Student: The target is an ABM domain-containing protein from Bacteroidota: MSTTAEIICVAAEWRTRPEHVDTICRLMREAATAVRAHEPGNLLYVAHQDPKDPAHFLFYEQYANQAALDAHVASAHYKELVAAQIVPLLTERNVTLYRLLA

The starting nanobody, numbered sequentially, is: QVQLVESGGGLVQAGGSLRLSCAASGRIDSYYLLGWFRQAPGKERESVAAIFADGTITHYADSVKGRFTISRDNSKNTVYLQMNSLKPEDTAVYYCAALDLLRSSTRDVYNYWGQGTQVTVSS

Predicted complex (target, then binder):
Amino acid sequence: MSTTAEIICVAAEWRTRPEHVDTICRLMREAATAVRAHEPGNLLYVAHQDPKDPAHFLFYEQYANQAALDAHVASAHYKELVAAQIVPLLTERNVTLYRLLA
Amino acid sequence: QVQLVESGGGLVQAGGSLRLSCAASGRIDSYYLLGWFRQAPGKERESVAAIFADGTITHYADSVKGRFTISRDNSKNTVYLQMNSLKPEDTAVYYCAALDLLRSSTRDVYNYWGQGTQVTVSS
């Protein structure tokens, strides 16, 4: 399917300091709400917290195509929540892109 | 694949101004975040300000708001930090850094770092 071949999957793993865990949780929930409200090209945007390490997080994301992913990073909510508030609190950031296989 | 070179540091009296420049070589796409950081002796490195490659400013540290301005020259691969009303506590090595928001993996969060430029503010 040509649509499946265009889909871009993102695994964004973040670590923060223990004192920032509650702040990151709140910001991740706000980001998820904003993405769902404003990004028609986002197909999935799910926040996860590691049950064994509360300071370790994952966003798993899917976008219809490259233009949709570009729009996500260019969006006001991404810039205001993720770039301006989450990123400065992180101690580790690991972002990996995948094609949708199944 | 990106190299960053800072310049413009030096010695200045309190109340003075300096303008730091960061020249980037290599491709800087619109989804890159460009930032200034500083590290005083014996302290952890801290974020000062950041700007998207498209010119949108993301934040300033509370300690520099109203005094520092980050900017980017659209025609050049250069990021600036205008530092006004300098205080002795602004004394630090200042680093330019770049983050590929779509693809990055690093313990420092930002992918690329300059070598730093010293700023010393005397009382």

Tutor: All structures and changes in binding here are computed, not measured.

Student: What is V109T predicted to do to affinity?

Tutor: Reduce it. The binder's V109, in CDR3, lies against target L90, T91, E92 and R93. Threonine is similar in size but loses the R93 contact, suggesting that a hydroxyl suits this spot less than a methyl. We keep valine.

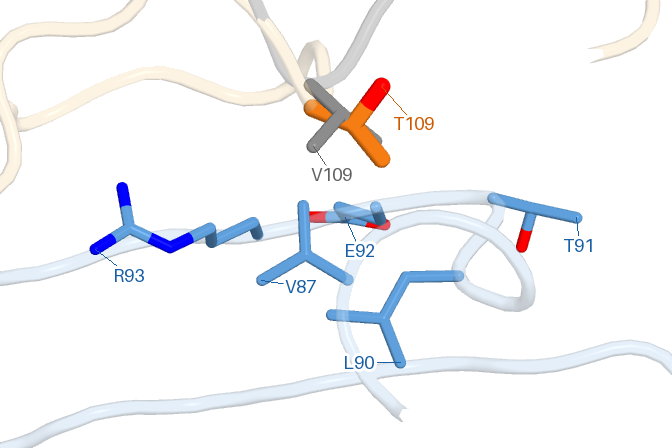
V109T near target L90 to R93, with the old side chain gray, the new one orange and target residues blue. Each close-up shows one of several predicted models, with close polar atoms joined by dashes; the text follows the consensus of the predictions, so the two can differ.

Student: Taken together, are L33I, F52A, T58I and T106R expected to be affinity-enhancing, affinity-reducing or neutral?

Tutor: Affinity-enhancing, making this the best design so far. In CDR1, I33 rests on target A83, which leucine only grazed. In CDR2, A52 gives up phenylalanine's packing on target K79 and A83, while I58 reaches both and keeps threonine's contact with A84. R106, in CDR3, makes no lasting contact. Isoleucine plausibly suits this helix's alanines and lysine stem, but this mutant cannot apportion the credit.

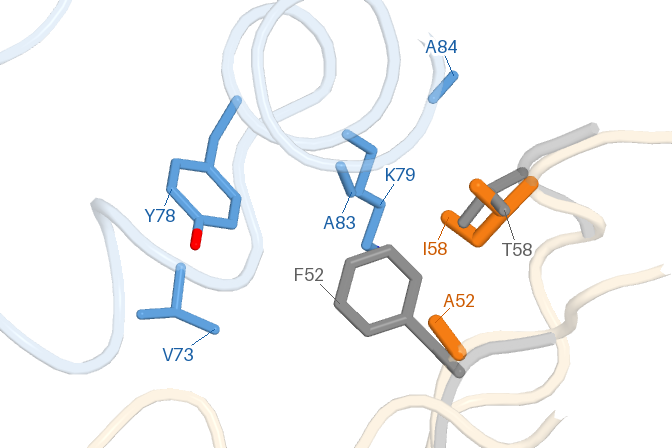
T58I and F52A beside target K79, A83 and A84.

Student: Is the L99W mutant predicted to be the better binder?

Tutor: No, far worse. L99, in CDR3, only brushes target V87 and R93. Tryptophan packs against both and A83, but binder Y31 loses its contact with target L69 and its hydrogen bond to the D70 backbone. Binder R103 also loses its backbone bond to R93. The large ring may displace the surrounding loops.

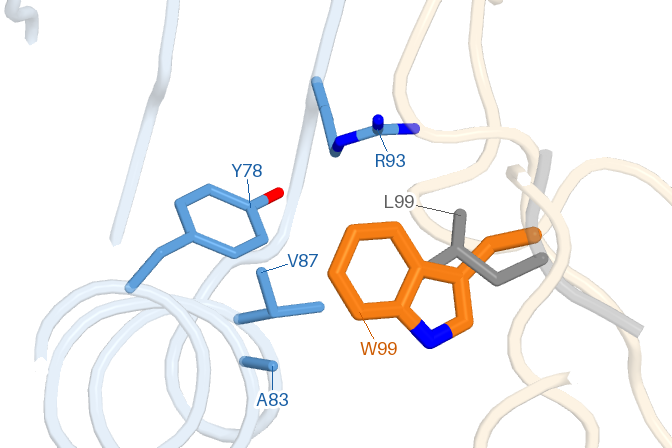
L99W among target Y78, A83, V87 and R93.

Student: Is the predicted effect of I33F on affinity positive, negative or null?

Tutor: Strongly negative. Isoleucine contacts target A83, and phenylalanine adds K79 and A84. However, nearby binder Y31 loses its hydrogen bonds to target Q66 and D70 and its packing on L69. The extra bulk seems to shift CDR1, costing more than it gains.

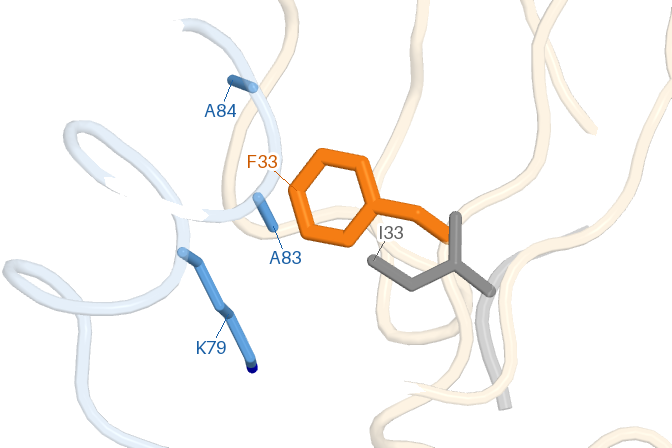
I33F beside target K79, A83 and A84.

Student: Does D54A make the modelled association less stable?

Tutor: Yes, much less. D54, in CDR2, forms a salt bridge with target K79. Alanine has no charge to offer, and the mutant has no reliable placement on the target. That suggests the charge pair helps anchor the binder.

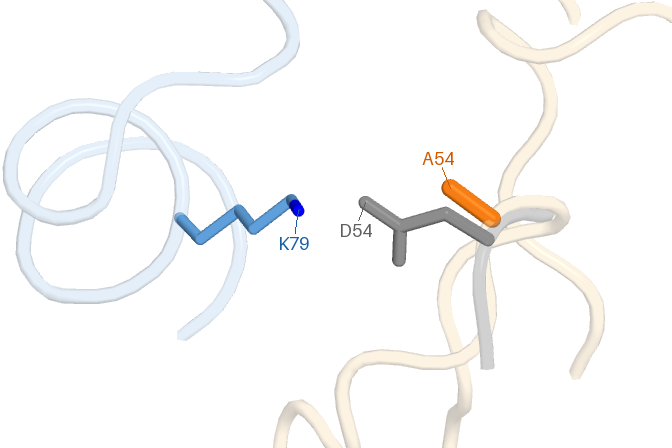
D54A laid onto the earlier design's pose, with target K79.

Student: Is I58T predicted to improve on the best design so far?

Tutor: No, it is a large step backward. Restoring threonine shrinks the binder's contact here from target K79, A83 and A84 to A83 alone. This isolates one of the earlier combined edits: in this background isoleucine matters, probably by covering more nonpolar surface.

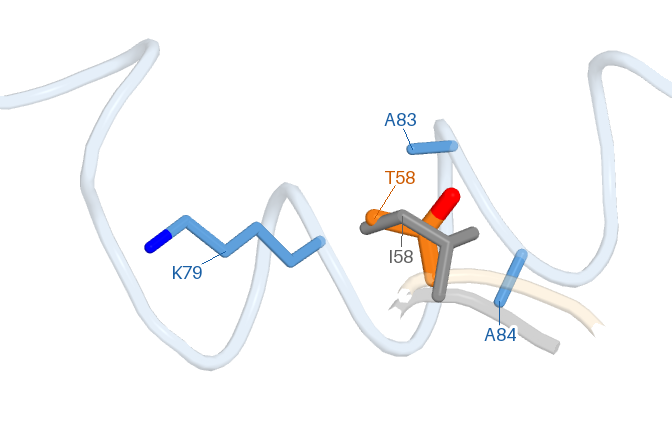
I58T beside target K79, A83 and A84.

Student: What should S105P do to affinity, according to the prediction?

Tutor: Raise it, so proline is carried forward. S105, in CDR3, had a backbone hydrogen bond with the backbone of target R93. Proline packs against R93 instead. Binder L99 also gains packing there, binder D100 replaces L101 in making a backbone bond to it, and L101 reaches target V73. Proline's rigidity may hold the loop in a shape that fits.

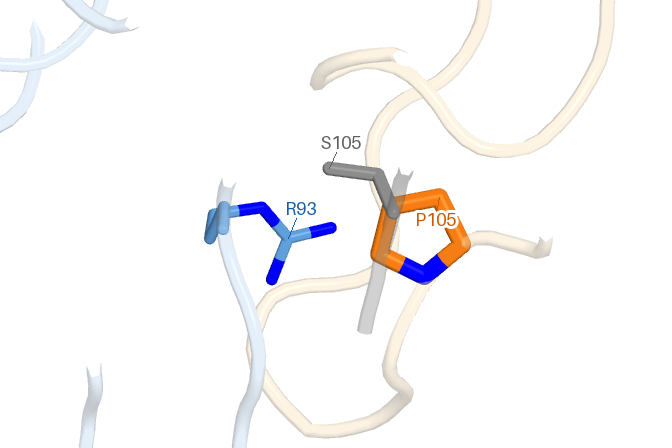
S105P next to target R93.

Student: How would you categorise the predicted effect of Y31F, R103V, S104A and V109T together?

Tutor: Strongly affinity-reducing, with no dependable pose. Binder Y31 loses the hydroxyl available for hydrogen bonding with target Q66 and D70, and S104 loses the one near the target's V95 backbone. Binder R103 had bonded to target R93 through its backbone. V109T was unfavorable alone earlier, but any of these edits could contribute.

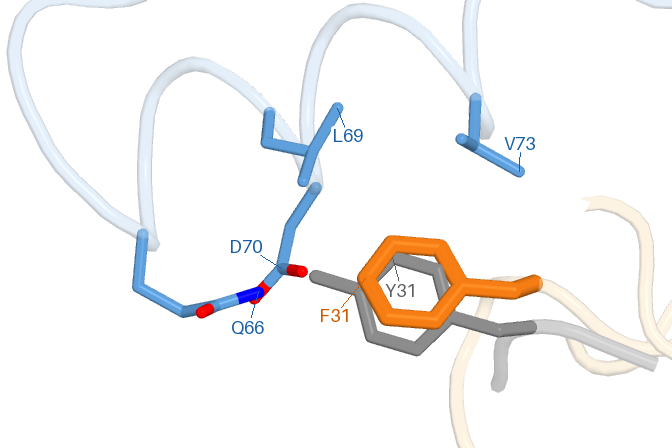
Y31F beside target Q66, L69, D70 and V73.

Student: Is the mutant with Y31F, L101I, L102I and N111Q predicted to bind better?

Tutor: No, far worse, and its position is uncertain. Besides removing Y31's hydroxyl, it reshapes CDR3 contacts: L101 on target V73 and Y78, L102 on target L97, and N111's hydrogen bond to target R93. Even conservative swaps alter branching and reach, though none can be singled out here.

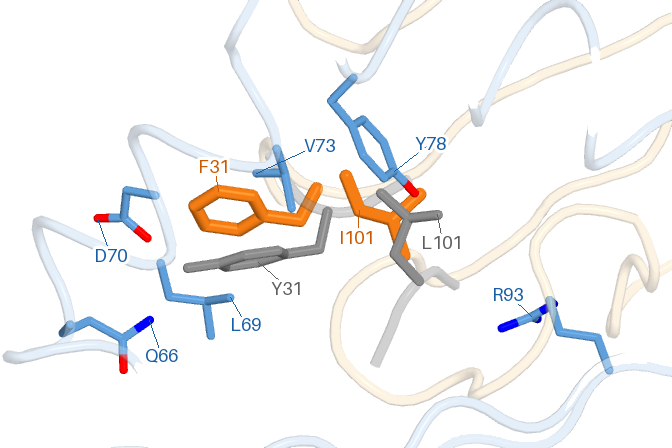
Y31F and L101I laid onto the earlier design's pose, with target Q66, L69, D70, V73, Y78 and R93.

Student: Is the computed effect of I57V positive, negative or null?

Tutor: About null. Neither side chain at this CDR2 position keeps in touch with the target, so trimming a carbon presumably matters little. I57 stays.

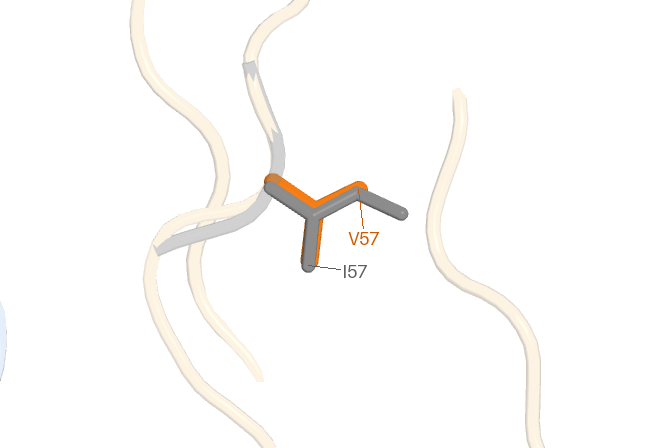
I57V, with no target residue close enough to be drawn.

Student: Are S30A, Y31S, L99S and V109L together expected to destabilise the association?

Tutor: Yes, greatly, leaving no trustworthy pose. Binder S30 only skimmed target V73, but the serines remove Y31's ring from target L69 and V73 and L99's bulk from target R93. Leucine also changes the shape that valine presented to target L90 through R93. Lost packing is a plausible cause, but the edits cannot be separated.

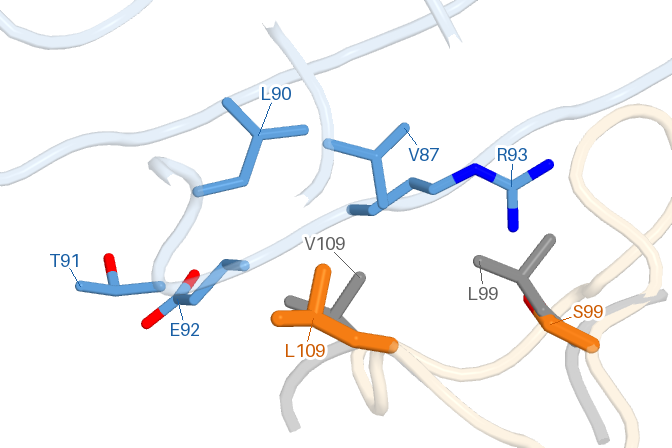
V109L and L99S near target V87 and L90 to R93.

Student: Does the prediction make D100N an improvement on the best design so far?

Tutor: No, they are roughly equal. This CDR3 residue bonds to target R93 through its backbone, and asparagine does the same, so the charge appears dispensable. Some packing shifts elsewhere, and D100 stays.

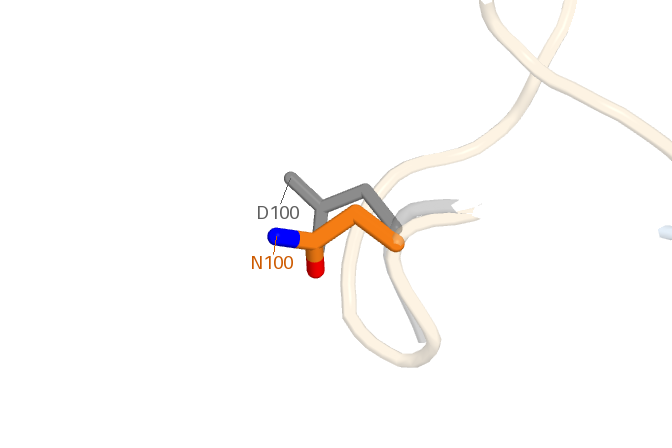
D100N, with no target residue near enough to be drawn.

Student: What does L101Y do to predicted affinity?

Tutor: It reduces it sharply. Binder L101 nestles against target V73 and Y78, whereas the tyrosine mutant has no credible pose. A longer, rigid ring with a polar tip probably cannot fit the space leucine occupies.

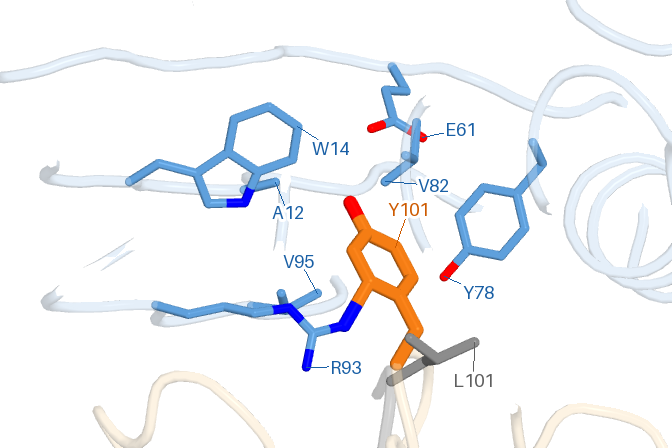
L101Y among target A12, W14, E61, Y78, V82, R93 and V95.

Student: Would the prediction class V109N as enhancing, reducing or neutral?

Tutor: Strongly affinity-reducing. Asparagine keeps the backbone bond to target R93 and the contact with L90, and adds packing and a hydrogen bond at V87. But it abandons valine's packing on T91, E92 and R93, and binder Y31 and I33 lose contacts too. As with threonine, polarity seems a poor exchange for nonpolar fit.

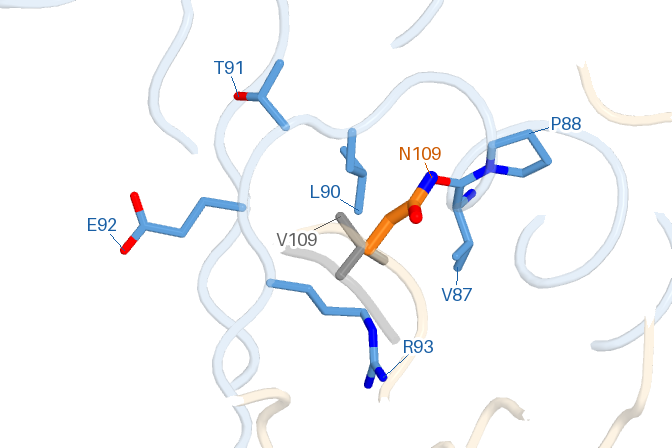
V109N near target V87, P88 and L90 to R93.

Student: Is the S104V mutant predicted to be the better binder?

Tutor: No, far worse, without a convincing pose. Binder S104 sits against target N94 and hydrogen-bonds to the V95 backbone. Valine lacks the hydroxyl, and its branch may crowd that strand.

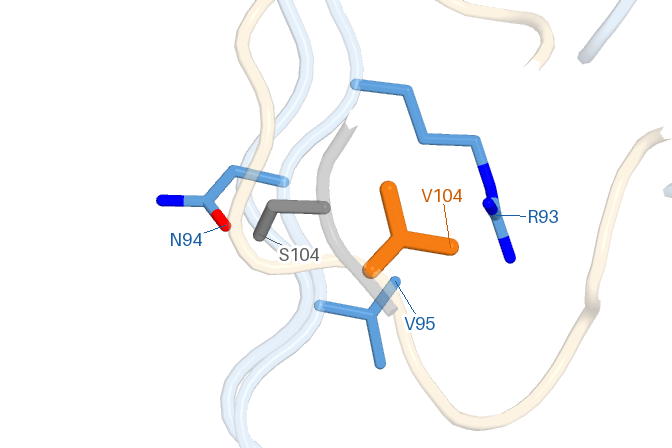
S104V beside target R93, N94 and V95.

Student: Is the expected effect of S104Y positive, negative or null?

Tutor: Strongly negative, again with no reliable placement. Tyrosine has a hydroxyl, but holds it much farther out than serine does. Both substitutions suggest that the spot beside target N94 and V95 needs something small and polar.

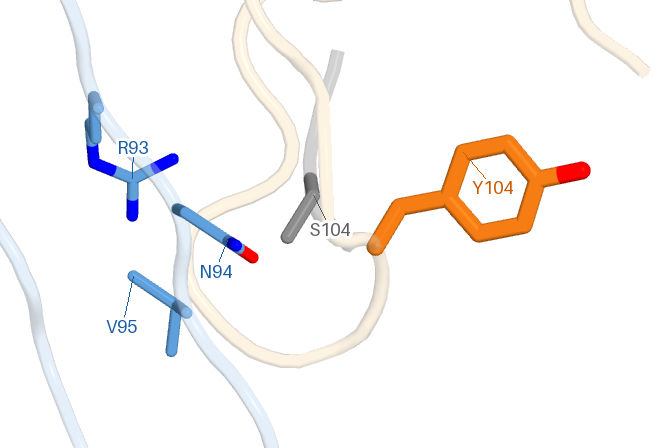
S104Y beside target R93, N94 and V95.

Student: Does D108G make the predicted association less stable?

Tutor: No, more stable, and it becomes the best design so far. D108, in CDR3, only grazed target T91, E92 and R93. Glycine forms a hydrogen bond with R93, backbone to backbone. Its flexibility may allow that approach, and removing a negative charge near E92 may help.

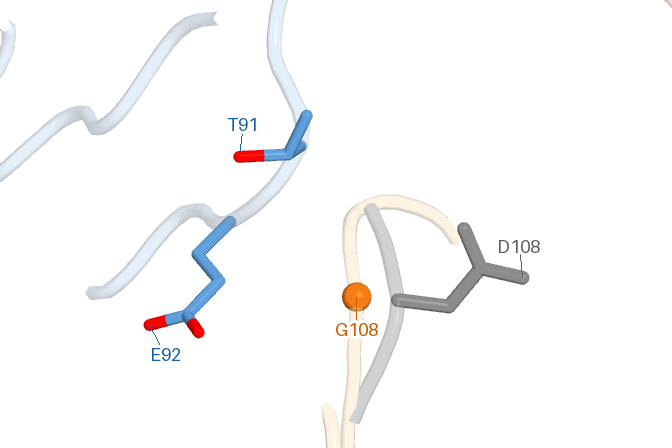
D108G near target T91 and E92.

Student: Are S30P, Y31F, L102A and G108P together predicted to improve on that?

Tutor: No, they are a large step backward, with no settled pose. Binder S30 and L102 touched the target only lightly. However, Y31 again loses its hydroxyl, and proline at 108 lacks the backbone NH that glycine could offer target R93. Either might matter, as might stiffening CDR1.

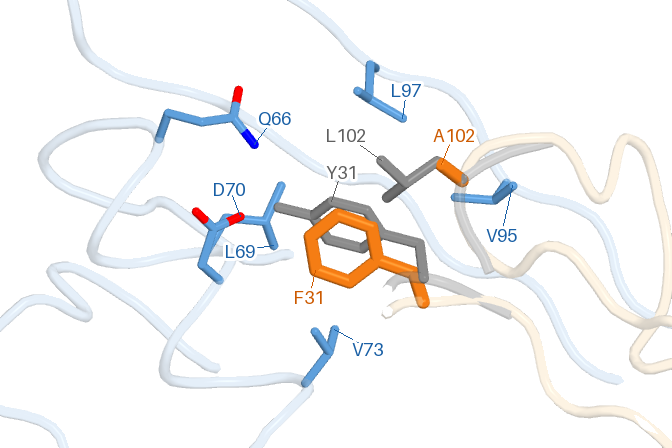
Y31F and L102A laid onto the earlier design's pose, with target Q66, L69, D70, V73, V95 and L97.

Student: Which design comes out best overall?

Tutor: The one carrying L33I, F52A, T58I, S105P, T106R and D108G. It has a confidently modelled interface and is predicted to bind far better than the start: QVQLVESGGGLVQAGGSLRLSCAASGRIDSYYILGWFRQAPGKERESVAAIAADGTIIHYADSVKGRFTISRDNSKNTVYLQMNSLKPEDTAVYYCAALDLLRSPRRGVYNYWGQGTQVTVSS

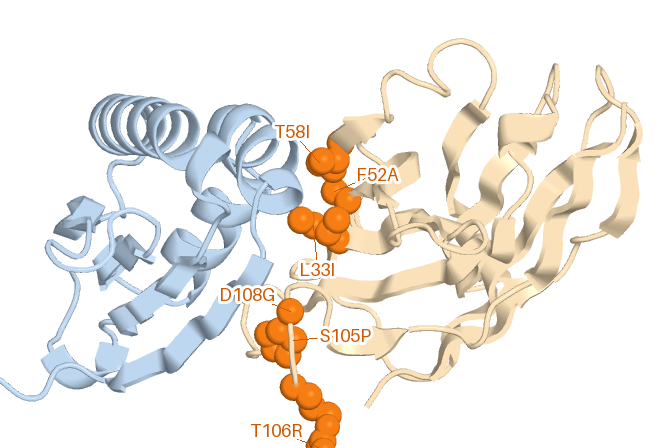
The final complex, with the target pale blue, the binder pale orange and side chains that differ from the start as orange spheres.

Student: What does this target want from a binder?

Tutor: Along the target's helices, the predictions favor medium-sized aliphatic side chains: binder I33 on A83, I58 across K79, A83 and A84, and L101 against V73 and Y78. They also favor a negative charge at binder 54 to pair with target K79. Binder Y31 packs and hydrogen-bonds around target Q66 to V73. Every mutant replacing it fared badly, though always with other edits present.

Along the target's L90 to V95 stretch, they favor a CDR3 that wraps R93 with packing and backbone hydrogen bonds, using a small polar serine at 104, proline at 105, glycine at 108 and nonpolar valine at 109. Binder positions 57 and 100 tolerate the conservative swaps tried.

They disfavor aromatic bulk at binder 33, 99 and 101, larger residues at 104, and polar ones at 58 and 109. Extra contacts at one position can cost the fit elsewhere.